The target is a bacterial carboxymuconolactone decarboxylase-like domain-containing protein.

Target sequence: MQPGAPAGDTPPPQPPWLSVIEHRDPQFADSYLAMRERILKDGAIPAKYKLLIGMVTDAIAAHPDGVRTLADNARAAGATEPEVTEAVEVGYLYGGTAALVMGANAFGG

Starting nanobody, numbered sequentially along the chain: EVQLVESGGGVVQPGGSLRLSCVASRIISSSFLLAWYRQTPGNQRDWLATIIDDDKKNYADSVKGRFTVSRDNAKNTVYLQMNSLRPEDTALYYCRDLYSDYWGQGTLVTVSS

Here is the predicted structure of the unmutated complex.
């Protein structure tokens, strides 16, 4: 980091929950990261849509931070606002109003 | 553990160019999903560009035509070529691996401030 960089707001190098797991079992954490990459990489389903699938899964599982993170990652991978919206709506169809409430975390902030 | 290290920041005049680098600490498949973000004090990080592979790159409207992302898989490195720099491009620039959610520490770019 260059001299004079602002303090605060520096993101942690990795998600805090992963840091906790890695401290307890670093070999397991390495395996998890390798499997995560293998699953999420661009393939028969483009990475942006795999990330939206994960977002919908998190909405149904009531994980609002995961909904926000995966929606933002999907956008960075090229997902459009209509695509994110439709994914949230699919979550509603199969997860009900509770999943829709969680899916709203994909927007705003 | 994955570590991302950005470099190449510095002070440049408006209209100038800089090339930022992001080096990953371990060899990961060529399917790295790396993105560049920037942040000014007191604001959230703004997404700038993502490289999925050599043929799949996405850019924020604010930087299209001025910034180009590329990768060198042999070096586990992603680059951000920044041209036609403006004072509003002054920020701390971060890379992020969207598969692992890891962030780099950032590299500072100052345009004639």
């Amino acid at each position: 980091m260059q001299p004079g960089a602002p303090a605060g707001d520096t993101p942690p190098p990795q998600p805090p929950w992963l840091s906790v797991i890695e401290h307890r079992d670093p070999q397991f954490a390495d395996s998890y990261l390798a499997m995560r990459e293998r699953i999420l990489k661009d393939g028969a389903i483009p990475a942006k849509y795999k990330l939206l699938i994960g977002m919908v899964t998190d909405a149904i599982a009531a994980h609002p931070d995961g909904v926000r993170t995966l929606a933002d990652n999907a956008r960075a991978a090229g997902a459009t606002e209509p695509e994110v919206t439709e994914a949230v709506e699919v979550g509603y169809l199969y997860g009900g109003t509770a999943a829709l409430v969680m899916g709203a975390n994909a927007f705003g902030g | 553990e994955v570590q991302l290290v950005e470099s190449g920041g510095g002070v440049v005049q408006p209209g100038g160019s800089l090339r930022l680098s992001c080096v990953a600490s371990r060899i990961i498949s060529s399917s790295f999903l790396l993105a560049w973000y920037r942040q000014t004090p007191g604001n959230q990080r703004d997404w700038l560009a993502t490289i999925i592979d050599d043929d799949k790159k996405n850019y924020a409207d604010s930087v299209k035509g001025r910034f180009t992302v590329s990768r060198d898989n042999a070096k586990n490195t992603v680059y951000l070529q920044m041209n036609s720099l403006r004072p509003e491009d002054t920020a701390l620039y971060y890379c992020r691996d969207l598969y692992s959610d890891y962030w780099g520490q950032g590299t500072l770019v100052t345009v004639s401030s």

All structures and binding outcomes here are computed predictions, with no measurements behind them.

## Mutant 1: two CDR3 tyrosines

I'd call Y99->I/Y102->F a big winner for predicted binding. I99 keeps the backbone hydrogen bond to target R36 and now packs against that residue in place of K41. F102 gives up a hydrogen bond to target Q14 but stays against P15, L18 and L33. Less polar side chains probably suit these surfaces, though neither substitution can be credited separately. Both enter the working design.

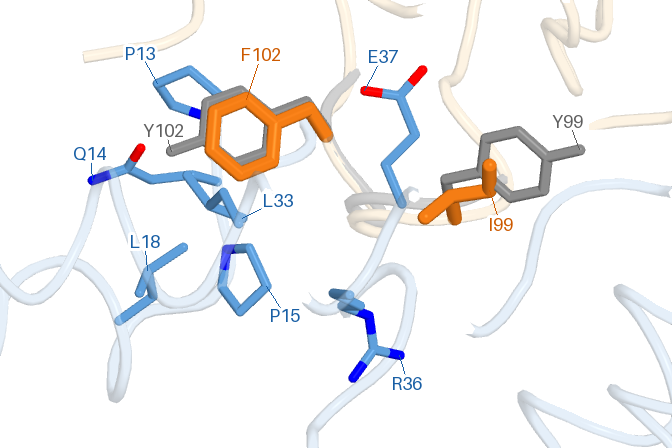
Y99->I/Y102->F near target Q14, L33 and R36, with old side chains gray, new ones orange and target residues blue. In every panel, a dashed line is a polar contact in that particular model; a bond that most other predictions lack is treated as absent in the text.

## Mutant 2: position 100

Binding-wise, the S100->L variant is predicted to be improved. The CDR3 serine only grazes the target, whereas leucine lies against its helical residues L33, R36 and E37. Even charged side chains have carbon stems to pack on, which may explain the gain. L100 is carried forward.

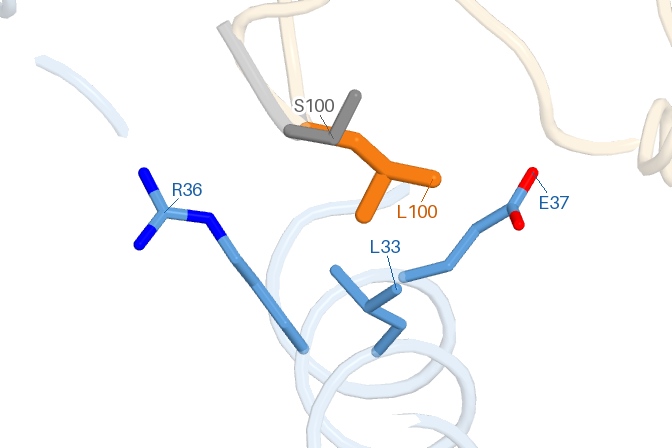
S100->L beside target L33, R36 and E37.

## Mutant 3: positions 32, 98 and 99

When you put F32->V/L98->Q/I99->L into the binder, predicted affinity falls sharply. Position 32 in CDR1 remains peripheral, Q98 stops packing against target N73, and L99 exchanges packing on target R36 for L51. Binder R26 also loses its salt bridge to target D30. The damage may have several sources, and the working design stands.

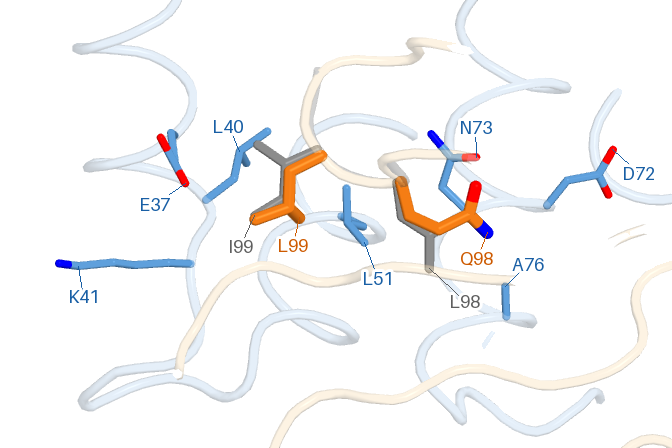
L98->Q and I99->L near target L40, K41, L51 and N73.

## Mutant 4: positions 98 and 101

There is reason to expect that L98->I/D101->Q makes binding neither stronger nor weaker. Isoleucine reproduces leucine's contacts with target N73 and A76. Q101 stays against target P15, but binder positions 101 and 96 both lose hydrogen bonds to N73, suggesting that those bonds are dispensable here. Neither substitution is kept.

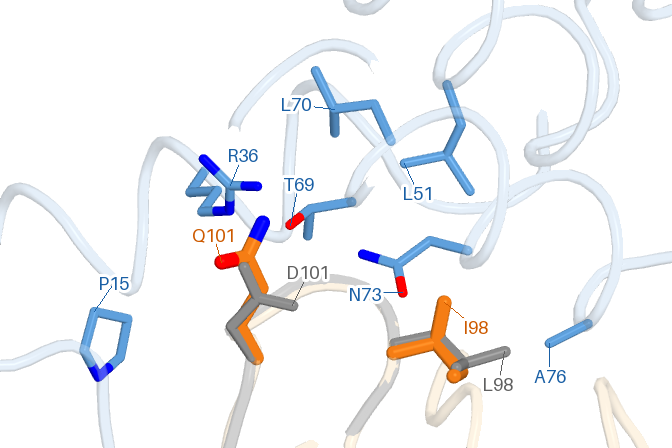
L98->I/D101->Q with target P15, N73 and A76.

## Mutant 5: positions 32, 101 and 102

My guess from the model is that F32->N/D101->Q/F102->W leaves binding unchanged. N32 hardly reaches target E37, Q101 again lacks the bond to target N73, and W102 leaves target L18 and L33. A new salt bridge from binder R26 to target E22 may compensate. The working design stays.

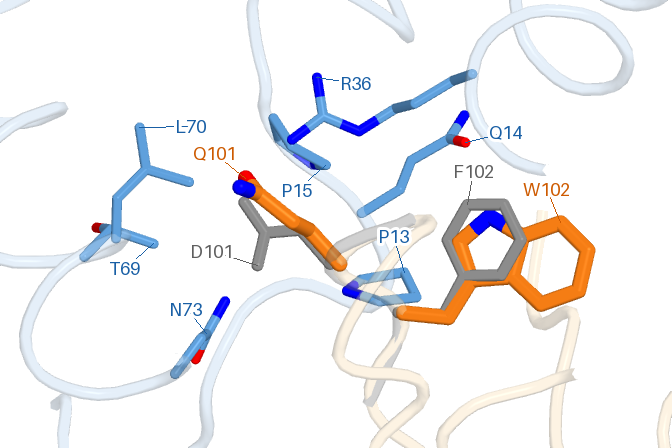
D101->Q and F102->W near target Q14, P15 and N73.

## Mutant 6: positions 32, 34 and 98

Against the target, F32->N/L34->M/L98->I is predicted to outperform the working design. N32 now packs against target E37 and hydrogen-bonds to it, as phenylalanine's ring cannot. M34 makes no lasting contact, and I98 retains only its packing on target N73. The new bond is a plausible cause, but N32 does not form it in mutant 5, so context seems to matter. All three are carried forward.

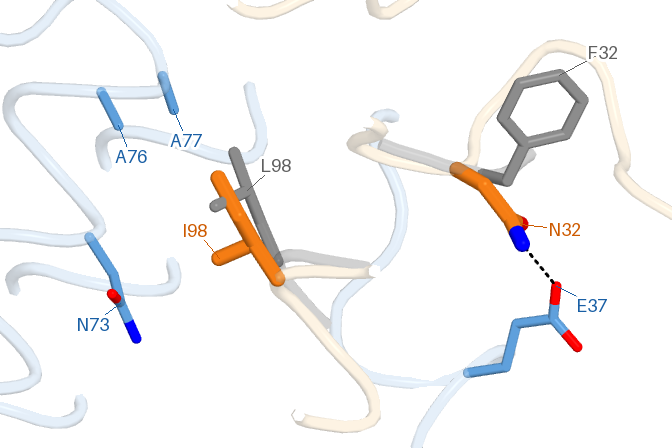
F32->N and L98->I with target E37, N73 and A76.

## Mutant 7: a ring at 98

I'd call I98->F a loser for predicted binding. Phenylalanine keeps target N73 and adds A76, so the contacts alone don't explain the decline. Perhaps a rigid ring fits this helix less comfortably than an aliphatic chain. I98 stays.

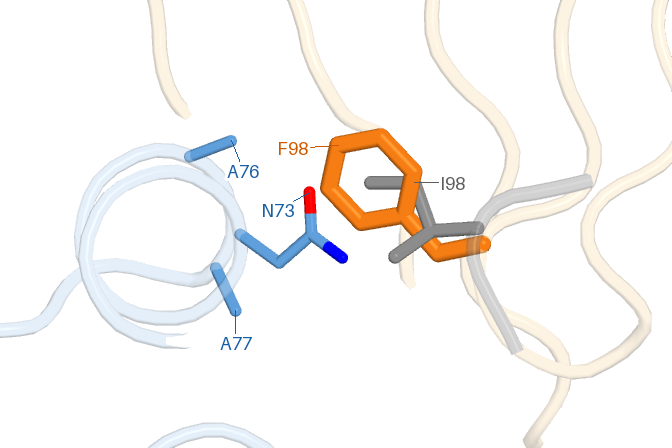
I98->F beside target N73, A76 and A77.

## Mutant 8: positions 52, 99 and 102

In modelled binding, the I52->Q/I99->Q/F102->V variant is badly impaired. Q52 in CDR2 still meets target D42. Q99 gains a hydrogen bond to the target's L40 backbone but stops packing on R36 and K41, while the small V102 loses target Q14 and L33. The nanobody shifts on the target, plausibly because its CDR3 packing is eroded.

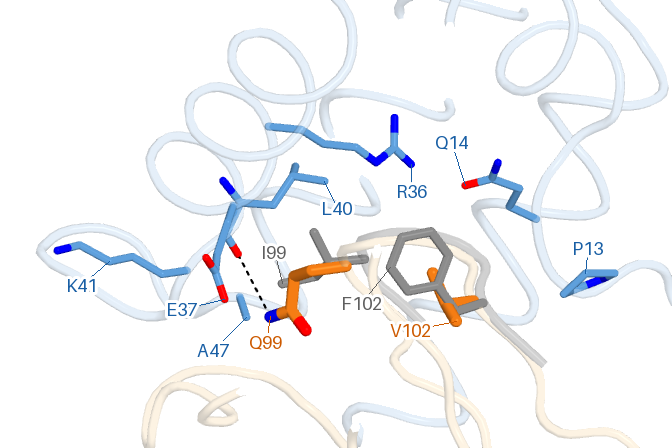
I99->Q and F102->V near target Q14, R36, L40 and K41.

## Mutant 9: all three CDRs

With S31->Q/T50->I/D101->M in the binder, predicted affinity falls. S31 and T50 hydrogen-bond to the target backbone at D42 and A76, respectively. Q31 loses contact altogether, and I50 has no hydroxyl to offer. M101 reaches target W17 and R36, but the added packing apparently cannot cover the losses.

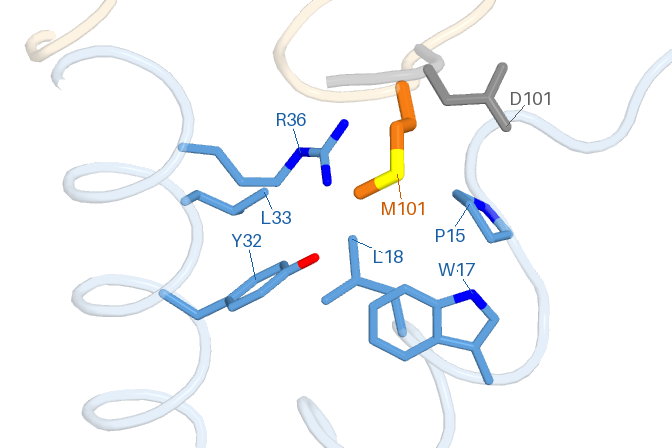
D101->M among target P15, W17 and R36.

## Mutant 10: arginine at 31

We can expect S31->R to make binding neither stronger nor weaker. Arginine lies against the target's K41 and D42 loop and bonds to D42 backbone to backbone, an interaction that needs no particular side chain. S31 is retained.

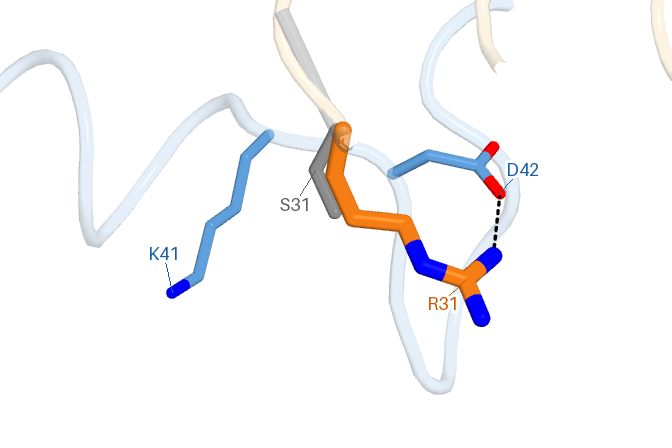
S31->R beside target K41 and D42.

## Mutant 11: rings at 98 and 101

My prediction is that I98->F/D101->Y greatly weakens binding. Where aspartate packs only on target P15, tyrosine adds W17 and L18 and hydrogen-bonds to target Y32 and R36. Meanwhile, binder R26 loses target D30 and L33, and binder N32 loses its bond to target E37. F98 is already unfavorable alone; the second ring may add local contacts at CDR1's expense.

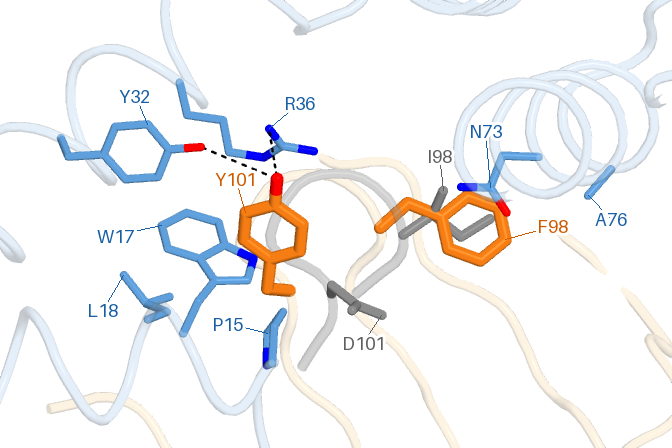
I98->F/D101->Y with target W17, Y32, R36 and N73.

## Mutant 12: glutamate at 31

The S31->E variant is predicted to perform on par with the working design. Glutamate makes the same backbone bond to target D42 as arginine, while binder N32 loses packing on target E37. Since opposite charges fare alike, charge seems unimportant here. Serine stays.

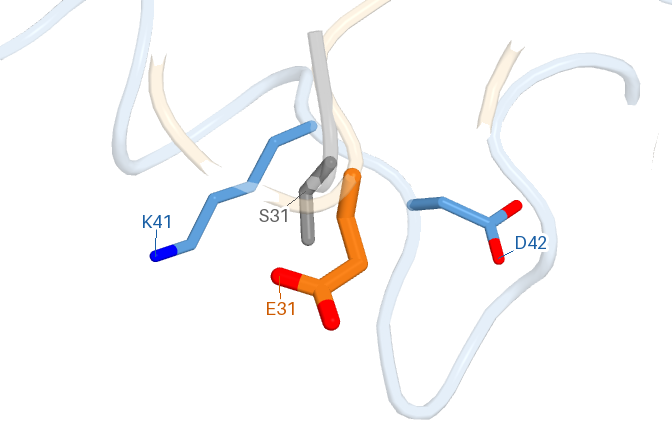
S31->E beside target K41 and D42.

## Mutant 13: positions 52, 99 and 101

I'd count I52->R/I99->F/D101->G as a loss for predicted binding. R52 forms a salt bridge with target D42, but binder K56 loses its own, so one bridge merely replaces another. F99 trades packing on target R36 for A47, and G101 has no side chain to lay against target P15. Any of these could contribute.

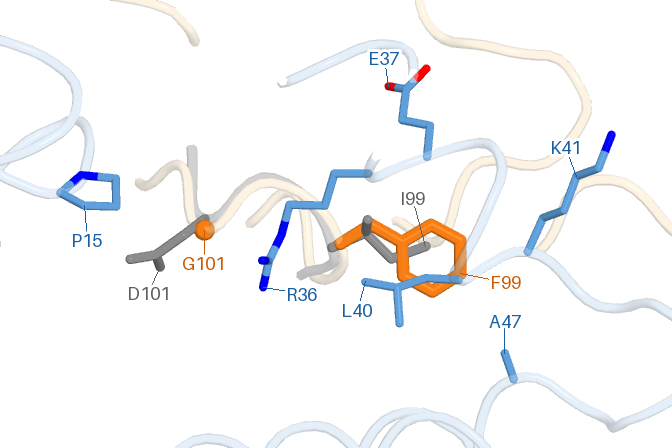
I99->F and D101->G near target P15, R36 and A47.

## Mutant 14: aromatics at 99 and 102

Computed binding for the I99->F/F102->Y variant is impaired. F99 again reaches target A47, and binder L33 again loses that contact, suggesting competition for the space. Y102 keeps target Q14 but leaves target L33, and binder R26 switches its salt bridge from target D30 to E37.

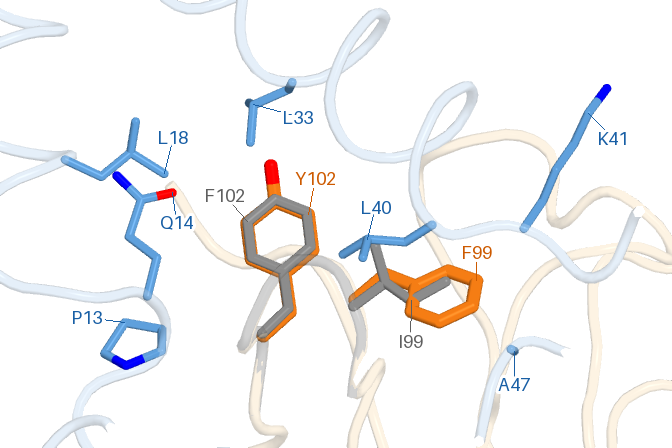
I99->F/F102->Y with target Q14, L33, L40 and A47.

## Mutant 15: threonine at 102

When you put F102->T into the binder, modelled affinity falls. Threonine still touches target Q14 but no longer L33, and binder R26 and N58 lose their bonds to target D30 and A77. As a lone substitution, this is the cleanest argument for a large nonpolar side chain at 102.

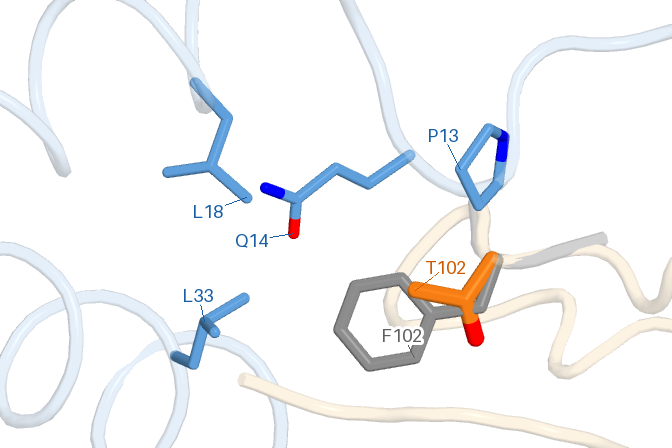
F102->T near target Q14, L18 and L33.

## Mutant 16: positions 29, 32 and 50

There is reason to expect that S29->H/N32->H/T50->I makes binding weaker. H29 only skims the surface. H32 packs against target E37 and K41 without asparagine's hydrogen bond, and I50 again forfeits the bond to the target's A76 backbone. A new bond from binder D53 to the backbone of target D42 seems insufficient compensation.

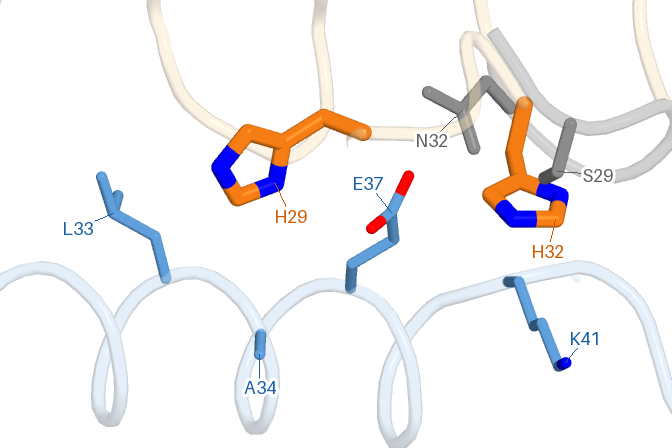
S29->H and N32->H near target A34, E37 and K41.

## Mutant 17: positions 56, 96 and 99

My reading of the model is that K56->S/R96->L/I99->F weakens binding. S56 cannot form the salt bridge to target D42, L96 loses the hydrogen bond to target N73, and F99 once more takes target A47 from binder L33. The nanobody also repositions, so blame is hard to apportion.

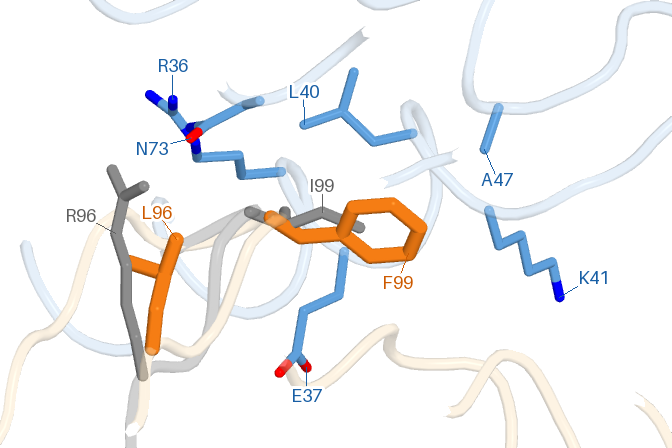
R96->L and I99->F with target L40, A47 and N73.

## Mutant 18: positions 33, 58 and 101

Against the target, L33->W/N58->Q/D101->Y is predicted to perform far worse than the working design. Each new residue gains something: W33 touches target D42, Q58 bonds to the target's G78 backbone, and Y101 bonds to target R36. Yet the binder moves, separating its I52 from target D42 and its I99 from target K41. The added bulk may disturb the overall fit.

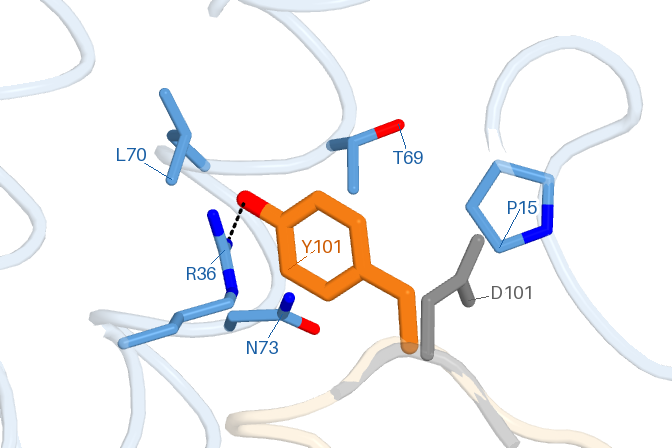
D101->Y near target P15, R36 and T69.

## What the target wants

The best design is mutant 6, which carries F32->N/L34->M/L98->I/Y99->I/S100->L/Y102->F and is predicted to bind far better than the starting nanobody.

Final sequence: EVQLVESGGGVVQPGGSLRLSCVASRIISSSNLMAWYRQTPGNQRDWLATIIDDDKKNYADSVKGRFTVSRDNAKNTVYLQMNSLRPEDTALYYCRDIILDFWGQGTLVTVSS

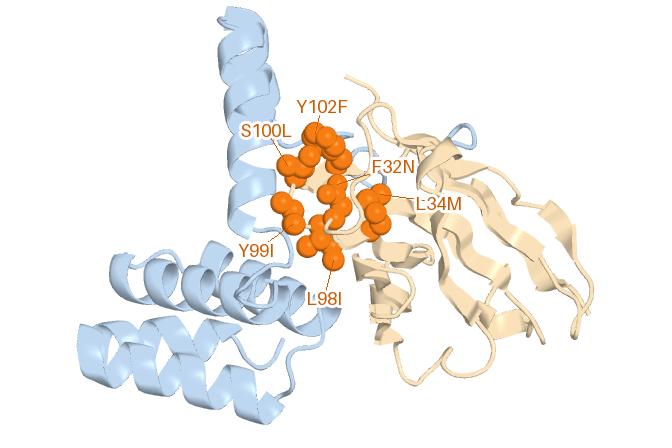
The final complex, with the target pale blue, the binder pale orange and substituted side chains as orange spheres.

The predictions favor a hydrophobic CDR3: isoleucine or leucine at 98 against target N73, isoleucine at 99 against target R36, L40 and K41, leucine at 100 against target L33 and R36, and phenylalanine at 102 against target Q14 and L33. Framework residues R45, Y94 and W103 meet the target's proline-rich loop, though no mutant tests them.

Around this core, the predictions favor keeping the binder's polar partners: R26 for target D30, N32 for target E37, K56 for target D42, and T50 and N58 for the target backbone at A76 and A77. Most of that evidence comes from combined substitutions. Binder position 31 tolerates either charge.

They disfavor phenylalanine at 98, small residues at 102 and, less cleanly, aromatics at 99 or 101. Extra contacts from a larger side chain are a poor guide here, especially when they come with the loss of established contacts elsewhere.